Tuning a minibinder against a periplasmic heavy metal sensor

The target, a periplasmic heavy metal sensor from Bacteroidales: MKQIITIVCLLLTLSVSAQDRRPNRSGQFSPAEYAKQQREFFTKNAELTQEEADAFFPIYNELQQKKREINREIRMAMRQEGGAVISEEQSLKAIDAKADANIRIAELEKEYLKKFKEVLPASKILKVQNAEEQFNSQILKDIQQSRGHQFQQGQPRPGQQQRPQQLPFNRSGQN

The starting binder, 65 residues long: MISFSDLSPEERDIVESLVDLLRRVRRTAPPDEREEAEDIIFELGAFAAKEHKNDLMPYFYQRYA

In silico complex, binder last:
Amino acid sequence: MKQIITIVCLLLTLSVSAQDRRPNRSGQFSPAEYAKQQREFFTKNAELTQEEADAFFPIYNELQQKKREINREIRMAMRQEGGAVISEEQSLKAIDAKADANIRIAELEKEYLKKFKEVLPASKILKVQNAEEQFNSQILKDIQQSRGHQFQQGQPRPGQQQRPQQLPFNRSGQN
Amino acid sequence: MISFSDLSPEERDIVESLVDLLRRVRRTAPPDEREEAEDIIFELGAFAAKEHKNDLMPYFYQRYA
């Protein structure tokens, strides 16, 4: 499987509005806070009305849970084989499993697209898809920047403290 | 740390950033939120991997395990 599957080129949109404040880890990573920020971001960037958002997100979240279950099955299977696949046989299994998961996820997405059309016009569904990519890019960038900045004291983290130099050295390269 | 000689500096930074976050979740997340938090972070890893010359997920699994 080549790595061209996709592309995220939205790492550059950070300087606008609330995207820059999106916490990569406002003290702790919370799935509930992630979902709240995702909903706020999608609603703003796809211009959803309150009624549209109230109808859309229960359906969207159900789809996400089903996709997470598929991905978790793959993740657990790969973990049982001891981490990165190195042998040709293990590599072949990983390629096949990834392809199978992609198909199952695409089928779910197609099924749920019918449900999305019942609550949003198609133009807003496209905007939500774009907003999802932008959100993922922004969160990933925040995670990378927070590690490069070591979560400088301006950002609380779970269990963290502002002990100034709690990580003297290094940047992380040696966990 | 495992050798990343096959990855670019940007690819290594992505992998290390996500692994650091996963390790923090393993240590500090409430037990009833930990699995979902890991699911989300792995989704971000898969999203990041789509753009790169190398598939980052095997390195991600190796470093996290």

Every structure and binding outcome here is computed, and nothing has been measured.

The target's site is mostly helical. Phe29, Pro31, Tyr34, Ile139, Leu140 and Ile143 offer a nonpolar surface, which the binder covers with Leu18 and Leu21 from helix 1 and Ile40 and Leu44 from helix 2. The binder's Phe47 rests against target Glu133, Asn136 and Ser137. Much of the remaining site is positively charged: target Arg68, Arg72 and Arg75 meet acidic side chains on binder helix 2, Arg147 meets others on helix 1, and Lys98 pairs with binder Asp55. The starting binder serves as the current lead until a design outranks it.

1. With phenylalanine 42 to tyrosine and phenylalanine 60 to isoleucine, the binder is predicted to rank above the current lead. On helix 2, Tyr42 lies against target Arg75 just as phenylalanine did, while position 60 on helix 3 has no stable target contact in either form. The binder settles differently, bringing its Val25 onto target Phe29. That added nonpolar contact may help, but neither mutation can be credited alone. Both are carried forward.

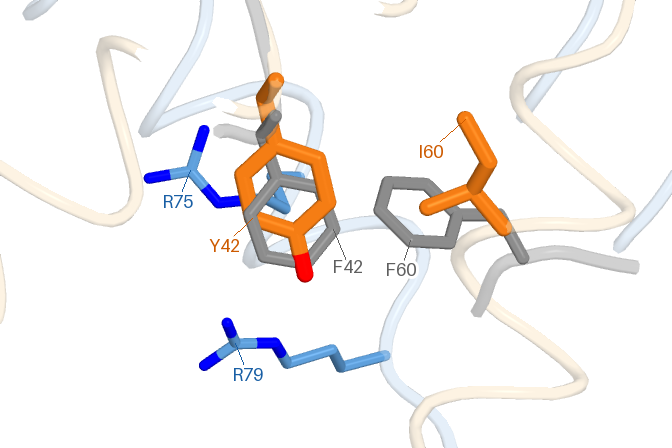
Phenylalanine 42 to tyrosine and phenylalanine 60 to isoleucine, with old side chains in gray, new ones in orange, and target Arg75 and Arg79 in blue. These views use one predicted model apiece and draw its polar contacts as dashes; the text follows the consensus of the predictions, so the two can differ.

2. This design carries valine 25 to isoleucine and leucine 44 to tryptophan, and its predicted binding is weaker than the current lead's. Ile25 stays on target Phe29. Trp44 keeps target Ile139, leaves Asn136 and reaches Leu11, Phe29 and Tyr34, hydrogen bonding to the last. However, the binder moves, and its Leu18 comes off target Leu140. The bulky ring may win its contacts at the expense of helix 1.

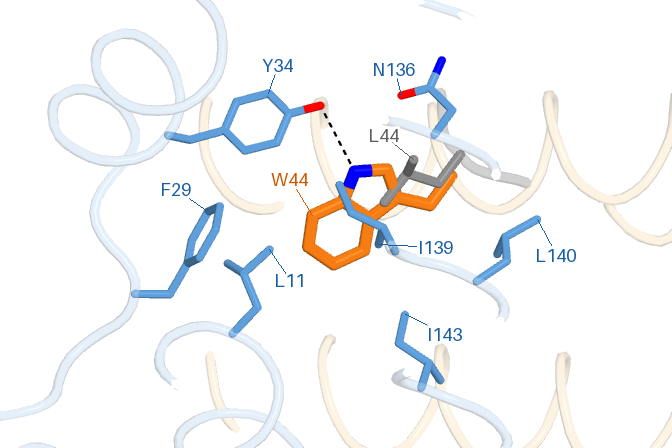
Leucine 44 to tryptophan, with target residues including Phe29, Tyr34, Asn136 and Ile139.

3. The computed effect of threonine 28 to asparagine, glutamate 43 to isoleucine and glutamine 62 to asparagine is a reduction in binding. On helix 2, Ile43 still touches target Arg68 but cannot form glutamate's salt bridge, a plausible cost. Asn28 loses a faint contact with target Gln28, and binder Val25 leaves target Phe29. A new hydrogen bond from Asn62 to target Gln80 apparently fails to compensate.

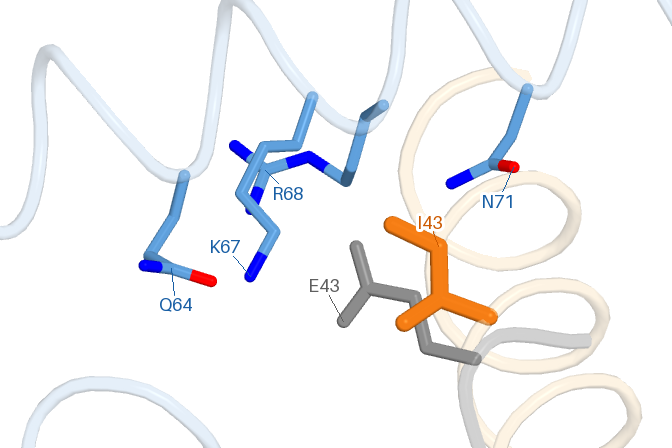
Glutamate 43 to isoleucine, with target Gln64, Lys67, Arg68 and Asn71.

4. Introduced together, glutamate 16 to glutamine and arginine 24 to leucine are neutral for predicted binding. Both lie on helix 1. Gln16 remains against target Arg147, while Leu24 exchanges a hydrogen bond to target Gln150 for a glancing contact with Gly27. Neither original charge seems essential, and a tie leaves the current lead in place.

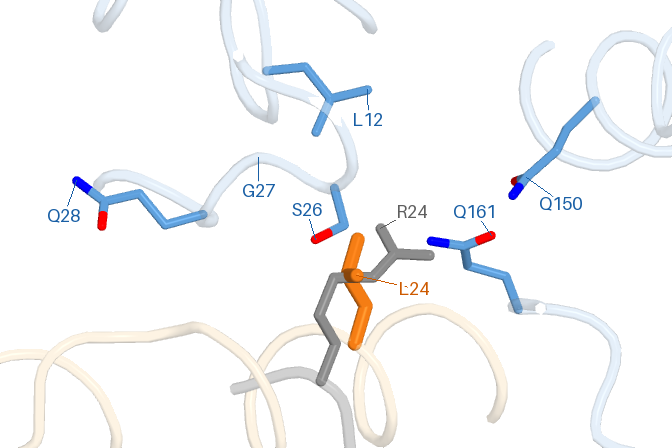
Arginine 24 to leucine, with target residues including Gly27, Gln28 and Gln150.

5. With leucine 18 to arginine and phenylalanine 47 to tryptophan, the binder is expected to rank far below the current lead. Leu18 sat snugly against target Leu140 and Ile143, whereas arginine only grazes them. Trp47 retains target Glu133 and Asn136 but loses Ser137, and the binder changes position. Placing a charge against a nonpolar patch is a likely penalty, though the larger ring may contribute.

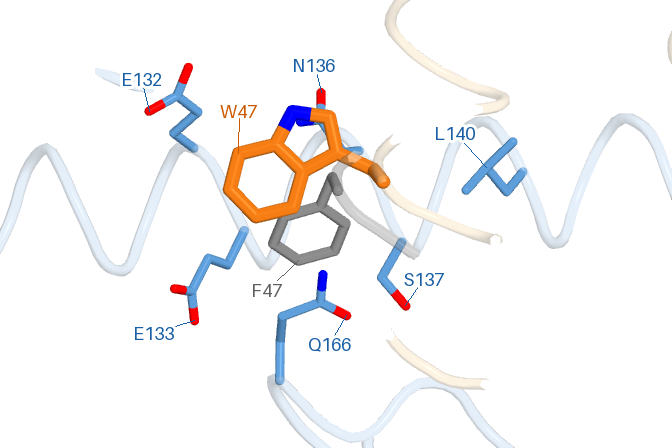
Phenylalanine 47 to tryptophan, with target residues including Glu133, Asn136 and Ser137.

6. The design assessed here has aspartate 55 to asparagine and glutamine 62 to threonine, and its modelled binding is on par with the current lead's. In the binder's loop, Asn55 stays beside target Lys98 without the salt bridge, suggesting that this charge pair is dispensable. On helix 3, Thr62 brushes target Gly83, as glutamine did, and also Ile86.

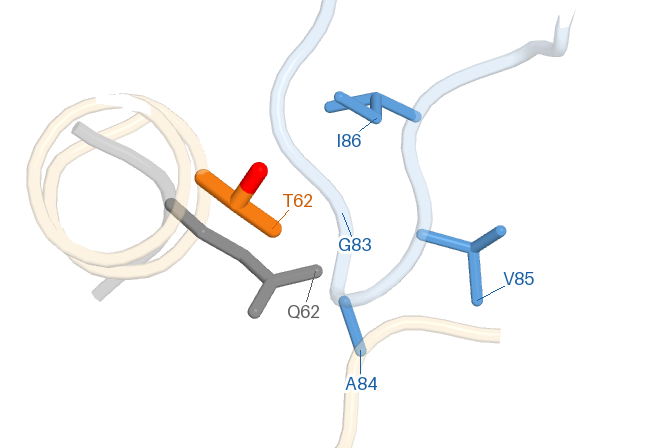
Glutamine 62 to threonine, with target Gly83, Ala84, Val85 and Ile86.

7. Judged against the current lead, glutamate 36 to glutamine and phenylalanine 47 to isoleucine reduce predicted binding. Gln36 keeps target Pro31 but gives up the salt bridge to Arg68. Ile47 reaches only target Asn136, where the flat ring also covered Glu133 and Ser137. Binder Val25, Glu43 and Leu44 lose contacts too. Either the missing charge or the smaller side chain could loosen helix 2.

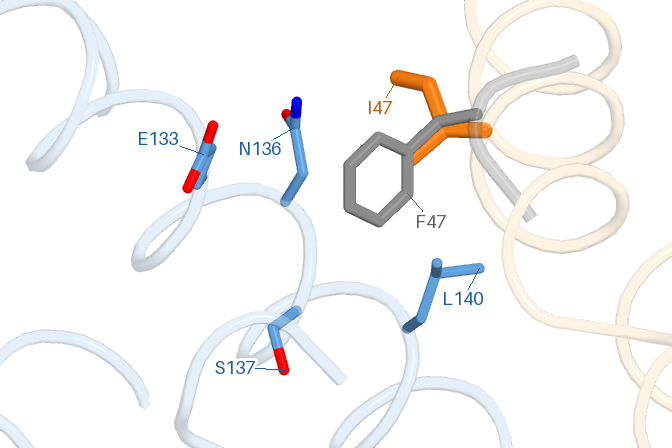
Phenylalanine 47 to isoleucine, with target Glu133, Asn136, Ser137 and Leu140.

8. In this binder, arginine 24 to methionine, phenylalanine 47 to tyrosine and aspartate 55 to serine are a large setback for computed binding. Met24 trades the hydrogen bond to target Gln150 for contact with Gly27 and Gln28. Tyr47 hydrogen bonds to the backbone of target Glu133 and touches Leu140 in place of Ser137. Ser55 loses target Lys98 altogether. These mixed changes do not readily explain so large a drop.

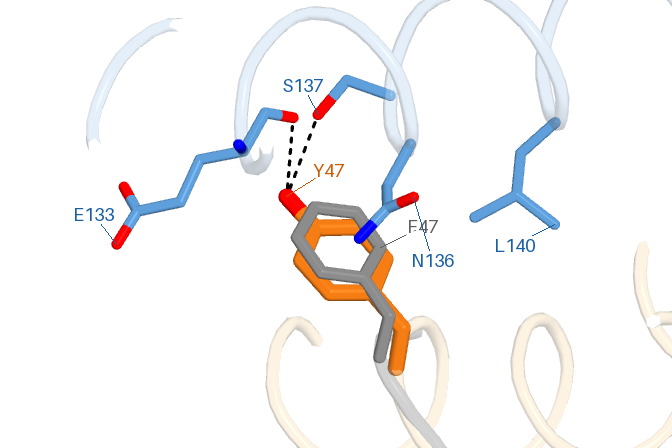
Phenylalanine 47 to tyrosine, with target Glu133, Asn136, Ser137 and Leu140.

9. With leucine 21 to phenylalanine and isoleucine 40 to valine, the design is predicted to rank below the current lead. Phe21 meets the same target residues as leucine, Phe29 and Ile143. The shorter Val40 holds target Phe29 and Tyr34 but no longer reaches Pro31 or Arg68, and binder Ile41 leaves Phe29. A poorer fit around this nonpolar patch is a reasonable explanation.

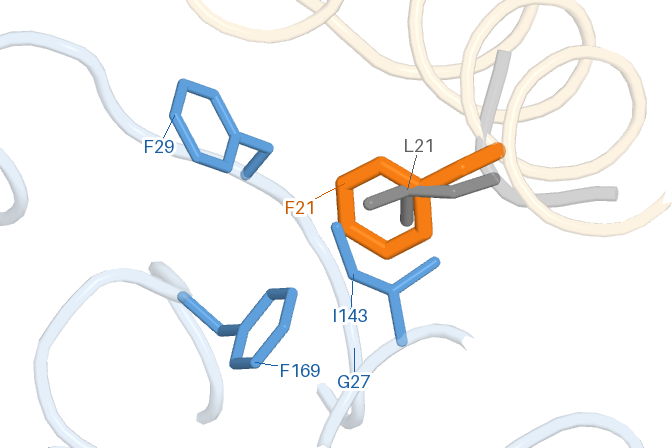
Leucine 21 to phenylalanine, with target Gly27, Phe29, Ile143 and Phe169.

10. Next come isoleucine 14 to methionine and tyrosine 42 to phenylalanine, for which expected binding matches the current lead's. On helix 1, Met14 makes fuller contact with target Leu140 and Gln144. Phe42 stays on target Arg75, while binder Val25 slips off target Phe29. The tyrosine hydroxyl appears to matter little, unless the two mutations offset each other.

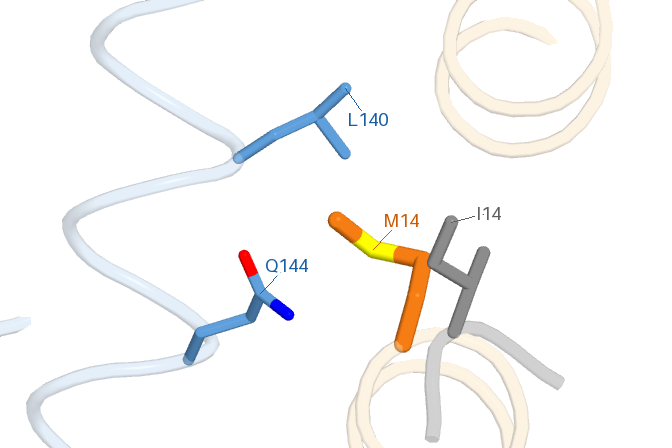
Isoleucine 14 to methionine, with target Leu140 and Gln144.

11. The predicted effect of leucine 21 to proline, arginine 24 to tyrosine and glutamate 38 to leucine is a large reduction in binding. Pro21 loses target Phe29 and scarcely reaches Ile143. Tyr24 drops the hydrogen bond to target Gln150, and Leu38 loses a marginal contact with Arg79. The binder shifts, pulling its Leu18 off target Leu140 and Ile143. Proline lacks the backbone hydrogen bond donor that a helix needs, so it probably distorts helix 1.

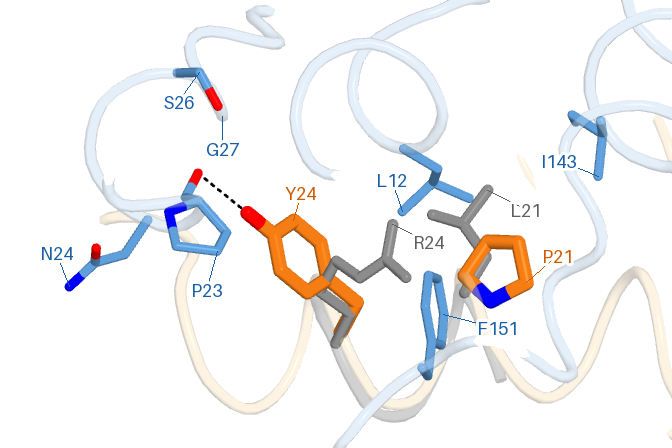
Arginine 24 to tyrosine and leucine 21 to proline, with target residues including Gly27, Ile143 and Phe151.

12. Introduced into the current lead, glutamate 16 to leucine, aspartate 20 to alanine and alanine 49 to serine improve predicted binding. Leu16 and Ala20 only skim target Arg147, so the Asp20 salt bridge is gone, and position 49 still has no lasting target contact. Binder Ile40 leaves target Arg68, but binder Glu10 gains a hydrogen bond to target Gln144, and binder Ser17 closes onto target Ile143. Leucine and alanine favor helices and may help seat helix 1, although no mutation is isolated. All three are carried forward.

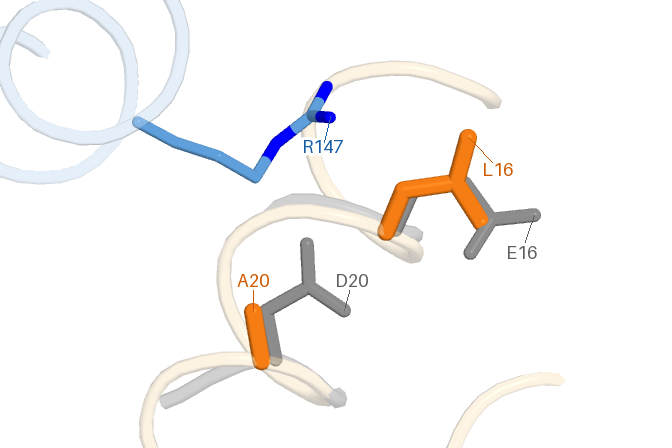
Aspartate 20 to alanine and glutamate 16 to leucine, with target Arg147.

13. With aspartate 39 to glutamate, phenylalanine 47 to tyrosine and tyrosine 61 to aspartate, the binder is expected to rank alongside the current lead. Glu39 keeps the salt bridge to target Arg75 but loses the one to Arg72, while Asp61 gives up target Met78 and pairs with Arg79. These changes may balance. Tyr47 lies against target Asn136 and Ser137, and its tolerance here suggests that it does not by itself explain design 8.

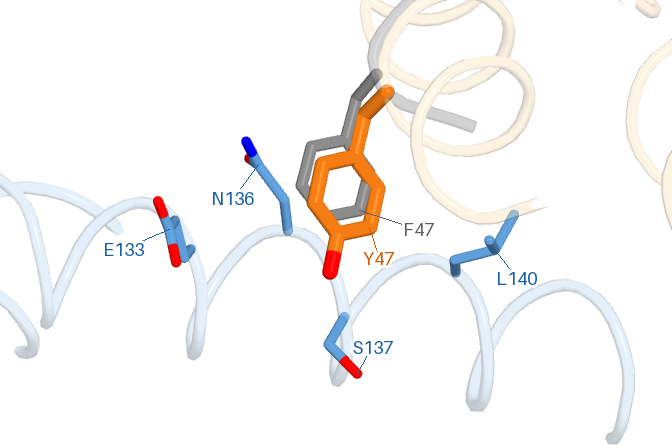
Phenylalanine 47 to tyrosine, shown beside target Glu133, Asn136, Ser137 and Leu140.

14. This design combines serine 17 to valine with glutamate 35 to aspartate, and its computed binding is weaker than the current lead's. Val17 cannot make serine's hydrogen bond to target Arg147 and also loses Gln144. The shorter Asp35 loses the salt bridge to target Arg72. As the binder repositions, its Leu18 and Leu21 shed nonpolar contacts, so either polar link may help hold it in register.

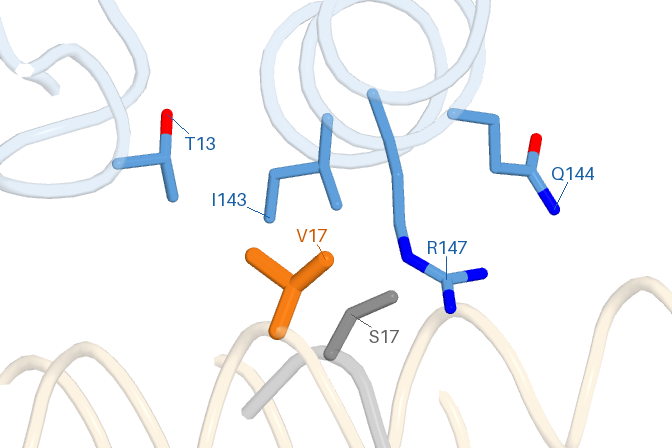
Serine 17 to valine, with target Thr13, Ile143, Gln144 and Arg147.

15. The modelled effect of valine 25 to isoleucine, arginine 27 to serine and tyrosine 42 to phenylalanine on binding is neutral. Ile25 sits more fully on target Phe29, position 27 remains without a stable partner, and Phe42 preserves contact with target Arg75. Because Ile25 is tolerated here, Trp44 becomes the likelier cause of the loss in design 2.

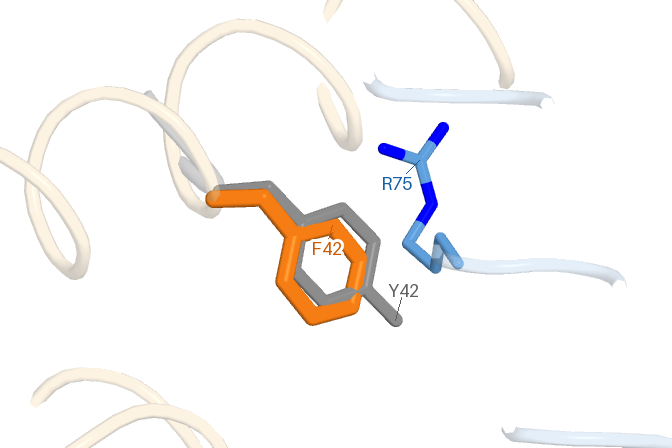
Tyrosine 42 to phenylalanine, with target Arg75.

16. Together, alanine 20 to tyrosine, isoleucine 40 to phenylalanine and aspartate 55 to tyrosine are a large setback for predicted binding. Tyr20 leans on target Arg147, Tyr55 touches target Lys98 without a salt bridge, and Phe40 loses target Pro31. The binder moves and gains salt bridges to target Arg75 and Arg79, yet its Leu18 leaves target Ile143 and its Glu36 no longer pairs with target Arg68. Added bulk, perhaps at position 40, may pry the surfaces out of alignment.

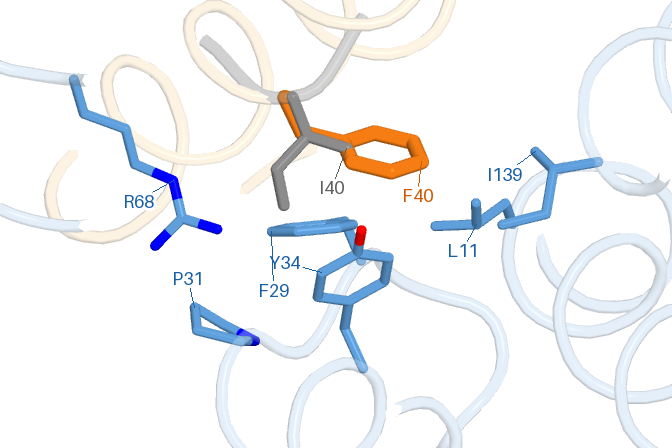
Isoleucine 40 to phenylalanine, with target residues including Phe29, Pro31, Tyr34 and Arg68.

The best overall is design 12, which is predicted to bind far better than the starting binder. It adds Leu16, Ala20 and Ser49 to the Tyr42 and Ile60 inherited from design 1.

Its sequence is: MISFSDLSPEERDIVLSLVALLRRVRRTAPPDEREEAEDIIYELGAFASKEHKNDLMPYIYQRYA

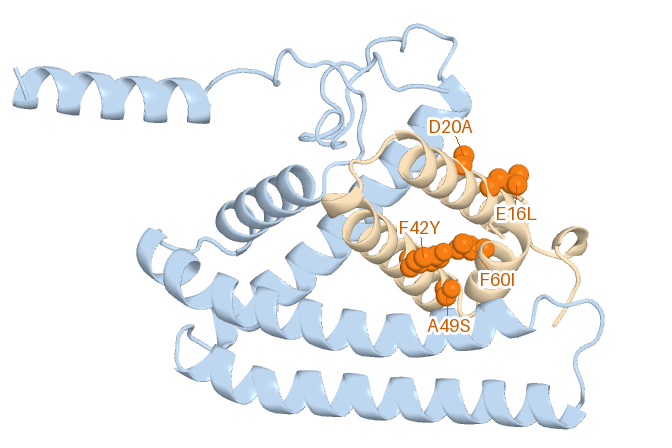
The final complex, with the target in pale blue, the binder in pale orange, and side chains that differ from the start as orange spheres.

The predictions favor a binder that keeps medium-sized aliphatic side chains on the target's nonpolar surface: Leu18 against target Leu140 and Ile143, Leu21 against Phe29 and Ile143, Ile40 against Phe29, Pro31 and Tyr34, and Leu44 against Ile139. They also favor a small hydrogen-bonding serine at binder position 17, and acidic residues at 35, 36, 39 and 43 facing target Arg68, Arg72 and Arg75. Phenylalanine or tyrosine suits binder position 42, while phenylalanine is the best-supported choice at 47.

Both predicted gains leave the aliphatic core residues unchanged and alter the rim or positions away from the target, including helix-friendly residues at binder positions 16 and 20. Since every design combines mutations, individual preferences remain inferences. With that caution, the predictions argue against a charge at binder position 18, proline within helix 1, resizing position 40, tryptophan at 44, and removing the acids that face target Arg68. New contacts that come at the cost of Leu18's fit consistently accompany weaker predicted binding.